The target was a MoaD/ThiS family protein from Thermoprotei.

Target sequence: MTLIKFYGYYREKIGENSIEVRGAYTLQELLEKLKEELKEKKEILFEDGKLKRNILLAVNDDLVSLDNIAEVYISDKDTVSIMPLPSGG

Starting nanobody sequence: QVQLQESGGGLVQAGGSLRLSCTVSGRTFGVLTMGWFRQAAGKGREFVAAMFVLLNTTYHTDSVKGRFTISKDSAKNTMYLQMNSLKPEDTAVYYCAHVDDVKPEIAPSDVDNWGQGTQVTVSS

The predicted pose of the binder on its target:
């Protein structure tokens, strides 16, 4: 299973440091499954069914463009990090 | 287990410079915050500077802004604090800090791992 870690504001609002997700081969598939896992809390990360544009997304410490999520492959050993934009940045 | 090792402390005259180093083991640099705190005799640990390592976003407390610069060398898993124009009031034990989170301002209670500390003494 793939580990999804939340940071800063998202960690606080979701109330979990991490969630484990199975059965995704792409980052897009992973994020769709995450949306299902979060239920009513999905509004913390998603707007109109899409990940909010101010989210920083990384796979194993490598930043990923939100425009490329369908082309990013993941495995059961990967960690996906969901972060707010740092202030001043 | 994340471990932090500081070096570079010492005795220096007012107006002088020192560079502190903090080498990180047990984890590669990535999605984390690294920082420096200091503790003067008889006082609590106070925030000096921090960096969100992945983006090189830096933060400095007002009293050191313009004099101290936090930086990194990711190939060496090492964070630095360049301290210029040192004053006697900068005298303290300086601690490297690791936070497994992304926060613009960090407090001692946010810190997940501390280094052992390195003494900086600025004489007049």
């Amino acid at each position: 299973m793939t580990l999804i870690k939340f940071y800063g504001y998202y960690r606080e609002k979701i109330g979990e440091n991490s969630i484990e997700v199975r059965g995704a081969y792409t980052l897009q598939e992973l994020l769709e499954k995450l949306k299902e896992e979060l239920k009513e809390k999905k509004e913390i990360l998603f707007e109109d069914g899409k990940l909010k544009r101010n989210i920083l997304l990384a796979v194993n410490d490598d930043l990923v463009s939100l425009d490329n999520i369908a082309e990013v492959y993941i495995s059961d050993k990967d960690t996906v990090s969901i972060m707010p934009l740092p202030s001043g940045g | 287990q994340v471990q932090l090792q500081e070096s570079g402390g010492g005795l220096v005259q007012a107006g002088g410079s020192l560079r502190l180093s903090c080498t990180v083991s047990g984890r590669t640099f990535g999605v984390l915050t690294m920082g420096w705190f200091r503790q003067a005799a008889g006082k609590g640990r106070e925030f000096v500077a921090a960096m969100f390592v992945l983006l090189n976003t830096t933060y400095h407390t007002d009293s050191v802004k313009g004099r101290f610069t936090i930086s990194k060398d990711s190939a060496k898993n090492t964070m630095y604090l360049q301290m210029n124009s040192l004053k006697p009031e900068d005298t303290a034990v300086y601690y490297c800090a690791h936070v497994d989170d992304v926060k613009p301002e960090i407090a001692p209670s946010d810190v997940d791992n501390w280094g052992q500390g390195t003494q900086v003494t600025v004489s007049s």

All structures and binding outcomes described here were computed rather than measured.

## Mutant 1

The binder received p.Phe29Ser in CDR1 and p.Leu55Ile in CDR2. Its Phe29 had grazed target Asp61, and its Leu55 had rested on target Pro86. As for this pair, predicted binding ended up about the same, and the starting design remained the current lead. Binder Ile55 added target Leu56, while Leu32 replaced Val31 against target Tyr7, so gains and losses may have cancelled.

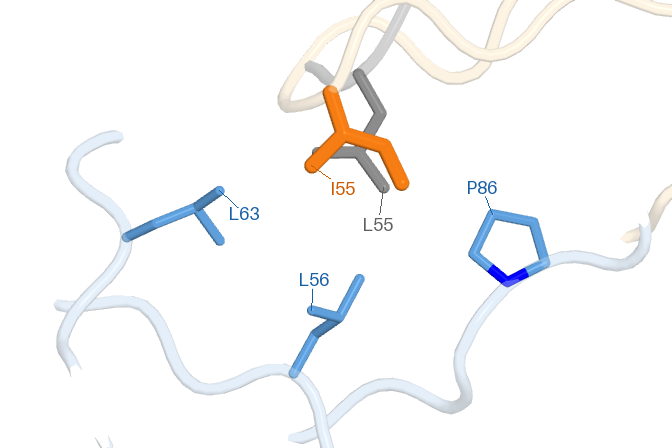
Change p.Leu55Ile near target Leu56, Leu63 and Pro86, with the old side chain gray, the new one orange and target residues blue. Dashes in these pictures mark polar contacts in a single prediction; the text follows the consensus of the predictions, so the two can differ.

## Mutant 2

Changes p.Gly30Tyr (CDR1) and p.Phe52Asp (CDR2) replaced a glycine skimming target Asp61 and a ring lying against target Met83 and Pro86. The variant behaved as a severely compromised binder in the prediction. No reliable pose emerged. Burying a carboxylate against nonpolar residues was a plausible cause, although neither change was tested alone.

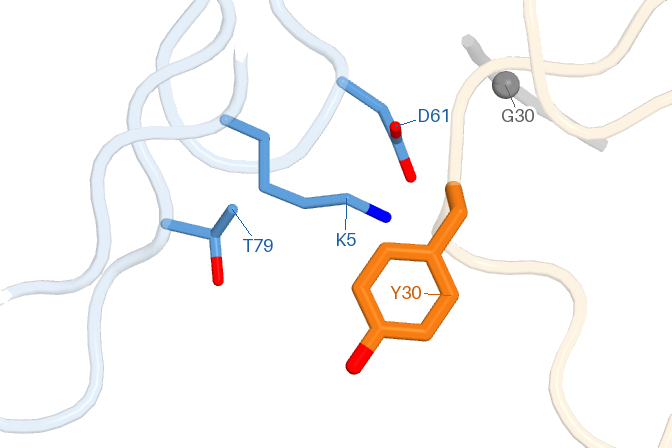
Change p.Gly30Tyr, overlaid on the earlier pose, near target Lys5, Asp61 and Thr79.

## Mutant 3

CDR1 received p.Gly30Asp and p.Val31Ile. Binder Gly30 had skimmed target Asp61, while Val31 had formed a backbone hydrogen bond to it and contacted target Tyr7, Ser81 and Met83. With both in place, the binder was predicted to underperform the current lead. Its Asp30 found no stable partner, and Ile31 met only target Asp61 and Met83. Charge repulsion or the altered packing may have contributed.

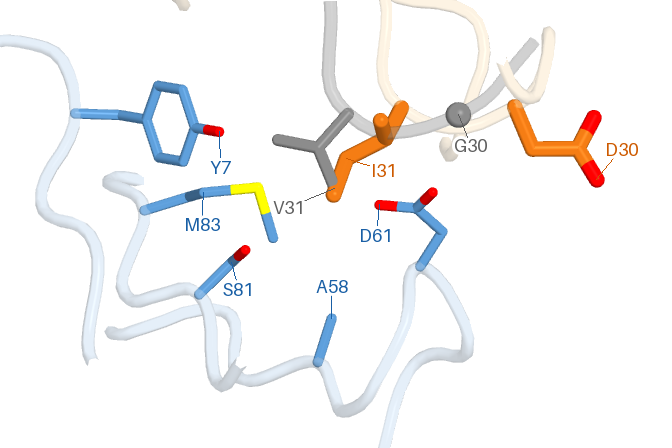
Changes p.Val31Ile and p.Gly30Asp near target Tyr7, Asp61, Ser81 and Met83.

## Mutant 4

Change p.Asn56Gly removed a CDR2 side chain with no lasting target contact. Compared with the current lead, its predicted binding was judged equivalent. The glycine also made no steady contact, which probably explained the tolerance, although binder Val31 lost its hydrogen bond to target Asp61.

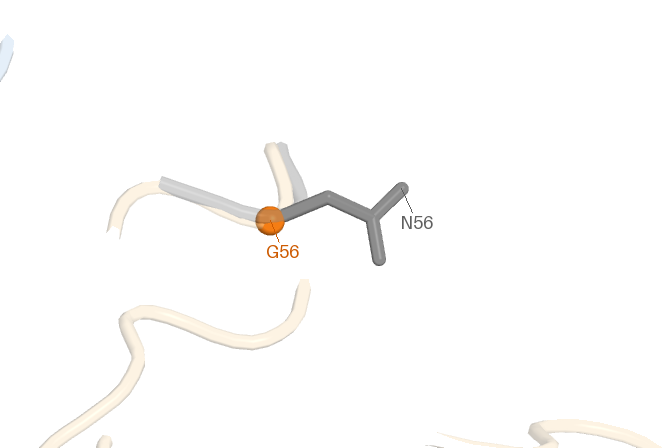
Change p.Asn56Gly, with no target residue close enough to draw.

## Mutant 5

This mutant combined p.Phe29His with p.Asp101Tyr in CDR3. Binder Phe29 had grazed target Asp61, whereas Asp101 had formed a salt bridge with target Arg11 and a hydrogen bond to the target's Gly8 backbone. With these changes, affinity was expected to fall sharply. The binder could not be placed confidently, perhaps because tyrosine could not replace the carboxylate's charge pairing.

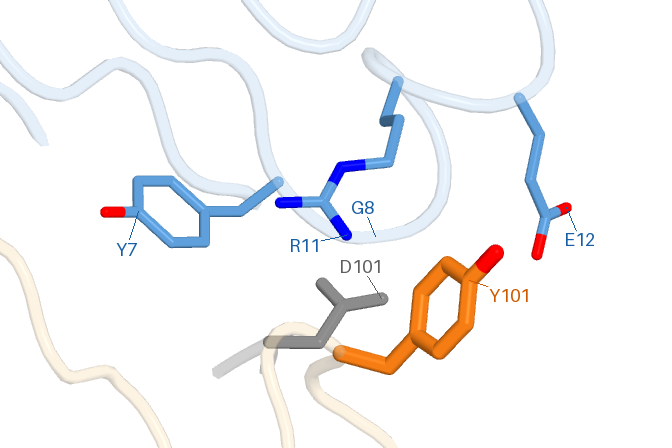
Change p.Asp101Tyr near target Tyr7, Gly8, Arg11 and Glu12.

## Mutant 6

Change p.Pro104Thr replaced a CDR3 proline lacking steady target contact. Modelled binding ended up about as before. The threonine brushed target Ser87 and Gly88, probably too lightly to matter, and contacts elsewhere were both gained and lost.

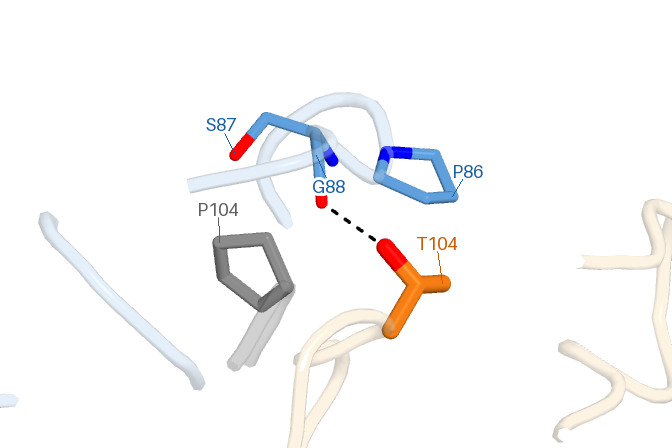
Change p.Pro104Thr near target Pro86, Ser87 and Gly88.

## Mutant 7

Change p.Val31Leu lengthened the CDR1 side chain lying against target Tyr7, Ser81 and Met83. The variant behaved as a binder equivalent to the current lead in the prediction. Binder Leu31 merely grazed target Asp61, but its neighbours apparently compensated: Phe29, Gly30 and Leu32 engaged target Asn60, Asp61 and Tyr7, respectively.

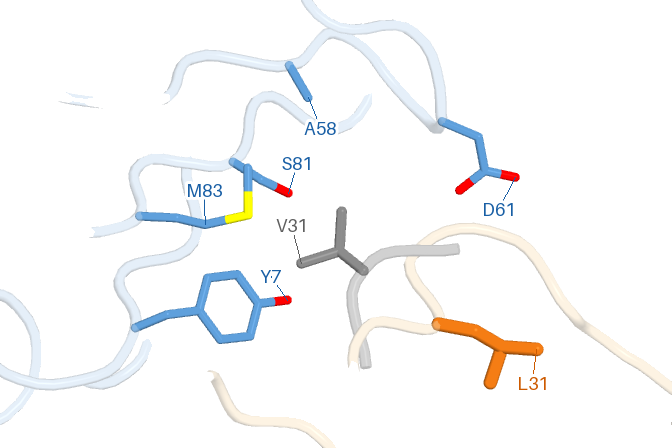
Change p.Val31Leu near target Tyr7, Asp61, Ser81 and Met83.

## Mutant 8

The starting design, still the current lead, received p.Phe29Ser and p.Phe52Trp. The first phenylalanine had grazed target Asp61, and the second had covered target Met83 and Pro86. With both changes in place, the binder was predicted to outbind the current lead, and replaced it. Its Trp52 lay on target Pro86, while Gly30 took over from Val31 in hydrogen bonding to target Asp61. A broad indole may have suited the proline ring, but this comparison did not separate the changes.

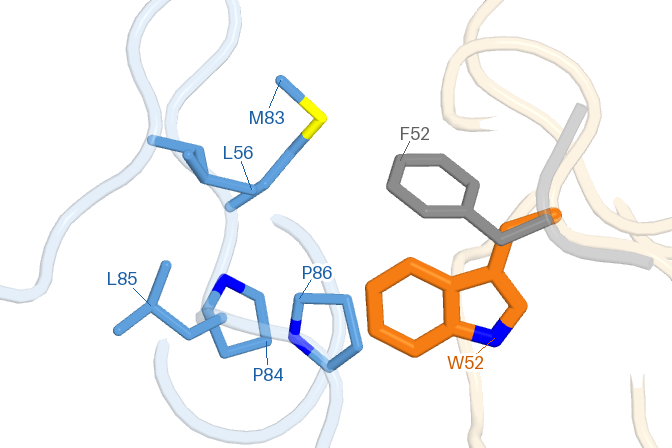
Change p.Phe52Trp near target Met83, Pro84, Leu85 and Pro86.

## Mutant 9

Changes p.Gly30Ser, p.Leu54Phe and p.Val102Lys spanned all three CDRs. Binder Gly30 had bonded to target Asp61, Leu54 had contacted target Asp61, Leu63 and Met83, and Val102 had met target Tyr7 and Met83. Against the current lead, predicted binding was judged far worse. No dependable pose remained, possibly through crowding at binder position 54 or burial of charge at 102.

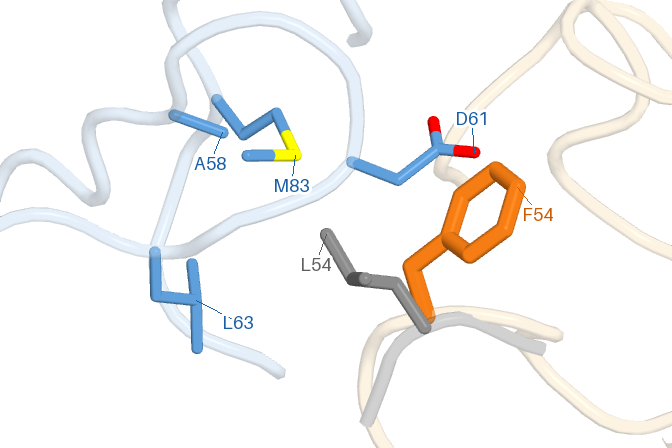
Change p.Leu54Phe, overlaid on the earlier pose, near target Asp61, Leu63 and Met83.

## Mutant 10

CDR3 received p.Asp101Thr and p.Pro104Leu. The aspartate had held target Gly8 and Arg11, and the proline had brushed target Ser87. Affinity was expected to decrease greatly. The pose became uncertain, and loss of the salt bridge was again a likely contributor.

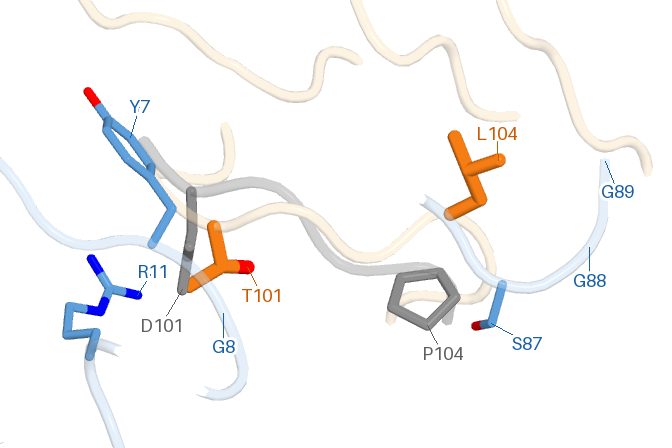
Changes p.Asp101Thr and p.Pro104Leu near target Gly8, Arg11 and Ser87.

## Mutant 11

This mutant carried p.Trp52Phe, p.Leu54Pro and p.Asp112Leu. Binder Trp52 had covered target Pro86, Leu54 had contacted target Asp61, Leu63 and Met83, and CDR3 Asp112 had lacked a steady partner. Predicted binding ended up far worse. Binder Phe52 retained target Pro86, but Pro54 reached only target Leu63, and CDR1 lost contacts too. The shorter, rigid proline may have left the hydrophobic patch poorly covered.

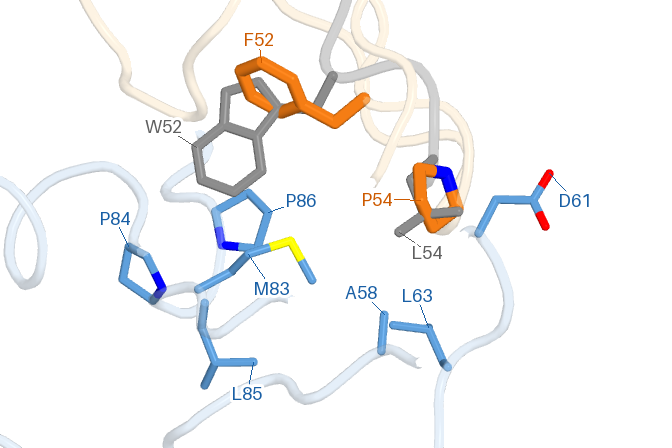
Changes p.Leu54Pro and p.Trp52Phe near target Leu63, Met83 and Pro86.

## Mutant 12

Change p.Leu55Ile was tested alone, at a CDR2 leucine then touching target Leu56, Leu63 and Pro86. The variant behaved as an improved binder in the prediction and became the current lead. Isoleucine kept only target Leu63 and Pro86, so contacts did not explain the gain. This design differed from mutant 1 only by binder Trp52, indirectly supporting a benefit from tryptophan.

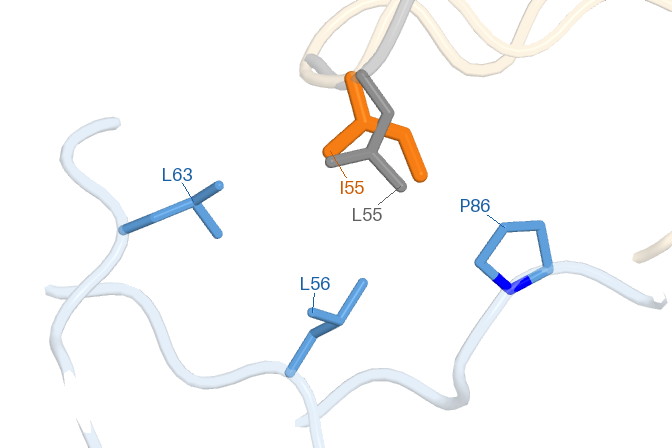
Change p.Leu55Ile near target Leu56, Leu63 and Pro86.

## Mutant 13

Change p.Pro104Thr recurred, now at a proline brushing target Ser87. With it in place, the binder was predicted to underperform the current lead. The threonine made no steady contact, binder Asp100 lost its salt bridge to target Lys5, and binder Val31 left target Ser81. Given the neutral result in mutant 6, any benefit from proline's rigidity apparently depended on the surrounding sequence.

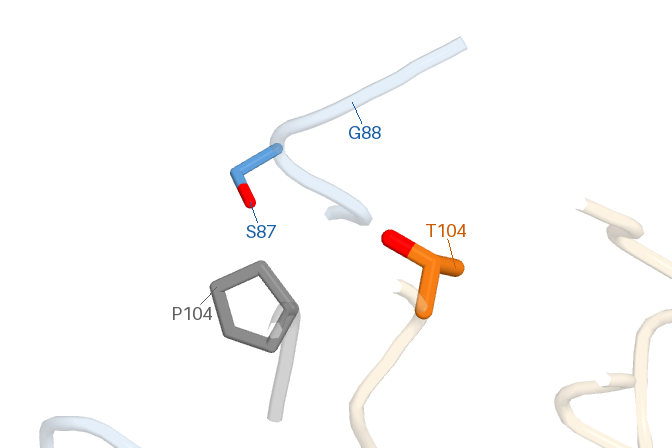
Change p.Pro104Thr near target Ser87 and Gly88.

## Mutant 14

The changes were p.Gly30Tyr, p.Thr57Tyr (CDR2) and p.Ala107Gly (CDR3). The glycine backbone had bonded to target Asp61, the threonine had touched target Pro86, and the alanine had lacked stable contact. Against the current lead, predicted binding was judged better, and all three were carried forward. Binder Tyr30 kept the hydrogen bond and added packing against target Asp61, Tyr57 lay on target Pro86, and Gly107 stayed unengaged. Extra aromatic surface may have helped, although no change was isolated. Tolerance of Tyr30 here pointed to binder Asp52 as the likelier problem in mutant 2.

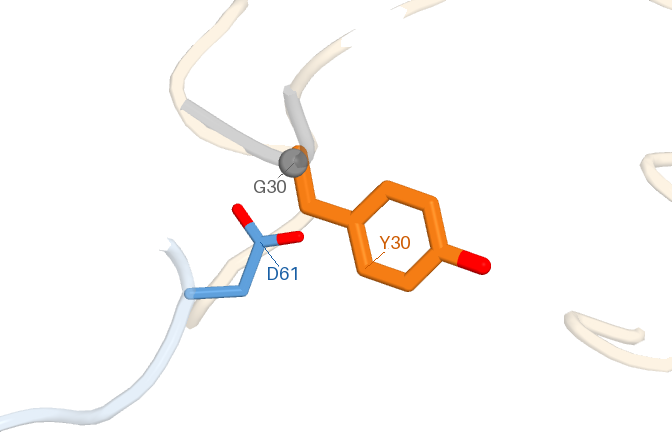
Change p.Gly30Tyr beside target Asp61.

## Mutant 15

Changes p.Trp52Phe, p.Ile55Leu and p.Tyr57Thr restored the starting CDR2. All three outgoing residues had touched target Pro86, with tryptophan also reaching target Pro84 and Leu85, and isoleucine target Leu63. Affinity was expected to drop steeply. Binder positions 55 and 57 kept their partners, but Phe52 met only target Pro86, suggesting that narrower coverage contributed.

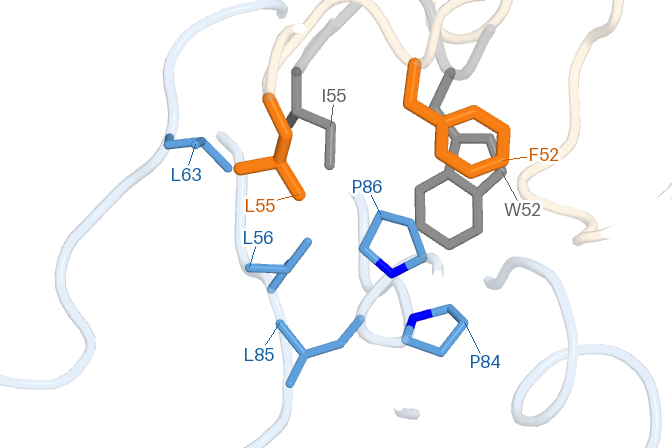
Changes p.Ile55Leu and p.Trp52Phe near target Leu63, Pro84, Leu85 and Pro86.

## Mutant 16

Changes p.Ser29Asn and p.Ile55Pro replaced a serine grazing target Asp61 and an isoleucine against target Leu63 and Pro86. Modelled binding ended up far worse. Binder Asn29 hydrogen bonded to target Tyr7, and Pro55 met target Leu56 and Pro86. However, binder Tyr30 lost its bond to target Asp61, and Leu54 left target Met83. Proline may have distorted CDR2.

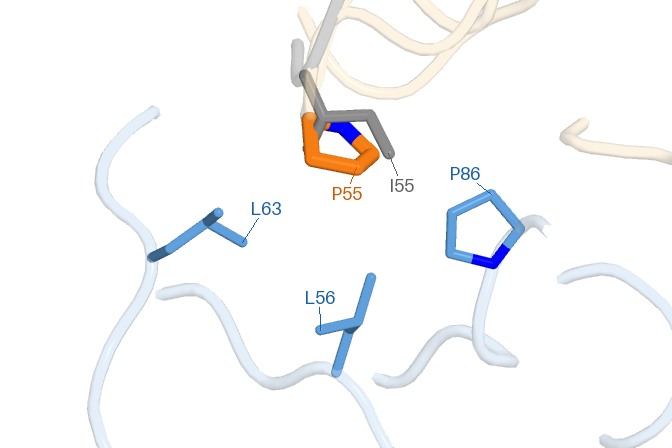
Change p.Ile55Pro near target Leu56, Leu63 and Pro86.

## Mutant 17

This mutant combined p.Tyr57Phe, p.Asp100Tyr and p.Asp101Ser. Binder Tyr57 had covered target Pro86, the Asp100 backbone had bonded to target Arg11, and Asp101 had held target Gly8 and Arg11. The variant behaved as a severely compromised binder in the prediction. No trustworthy pose was found, plausibly because both negative charges beside the target's arginine were gone.

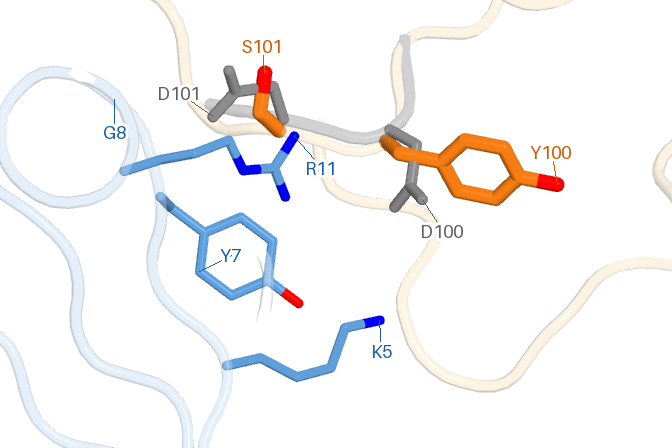
Changes p.Asp101Ser and p.Asp100Tyr, overlaid on the earlier pose, near target Lys5, Gly8 and Arg11.

## Mutant 18

The changes were p.Leu54Pro, p.Tyr57Leu and p.Asp101Thr. Binder Leu54 had contacted target Asp61, Leu63 and Met83, Tyr57 had covered target Pro86, and Asp101 had held target Gly8 and Arg11. With these in place, the binder was predicted to fall far short of the current lead. Its placement was unresolved, perhaps because hydrophobic packing and charge pairing were disrupted together.

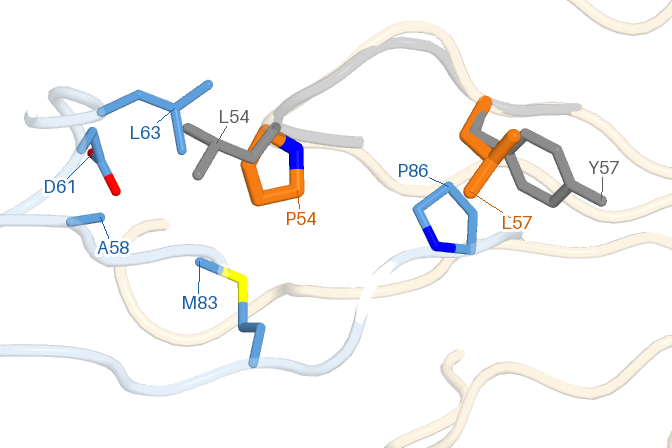
Changes p.Leu54Pro and p.Tyr57Leu, overlaid on the earlier pose, near target Leu63, Met83 and Pro86.

## Final design and target preferences

Mutant 14 was the best design overall and was predicted to bind far better than the start. It carried p.Phe29Ser, p.Gly30Tyr, p.Phe52Trp, p.Leu55Ile, p.Thr57Tyr and p.Ala107Gly.

Final sequence: QVQLQESGGGLVQAGGSLRLSCTVSGRTSYVLTMGWFRQAAGKGREFVAAMWVLINYTYHTDSVKGRFTISKDSAKNTMYLQMNSLKPEDTAVYYCAHVDDVKPEIGPSDVDNWGQGTQVTVSS

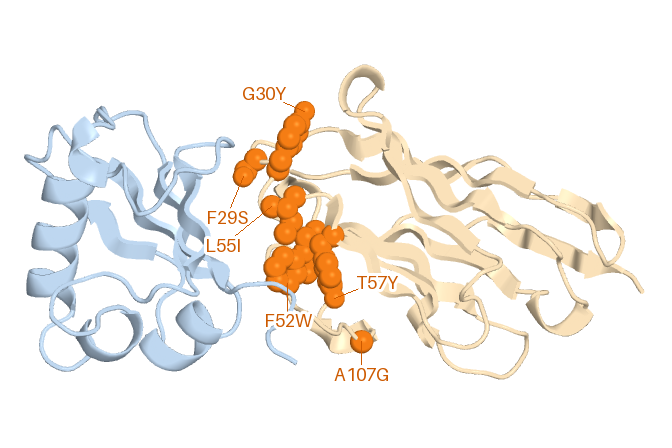
The final complex, with the target pale blue, the binder pale orange and side chains differing from the start as orange spheres.

The predictions favored an aromatic and aliphatic CDR2 around target Pro86: tryptophan at binder position 52, isoleucine at 55 and, less certainly, tyrosine at 57. Aliphatic binder residues Val31, Leu54 and Val102 surrounded target Met83, with the valines also meeting target Tyr7. Polar contacts came from binder Asp101, which paired with target Arg11 and bonded to target Gly8, and from the binder backbone at Tyr30 and Asp100, which bonded to target Asp61 and Arg11, respectively.

The predictions also favored keeping aspartate at binder position 101, since every mutant lacking it lost a reliable pose. They disfavored mutants with charge at 52 or 102, proline at 54 or 55, or phenylalanine at 54. All these warnings were inferred from combined changes. Among single changes, leucine at 31 and glycine at 56 were tolerated in the starting design, while proline was the safer choice at 104.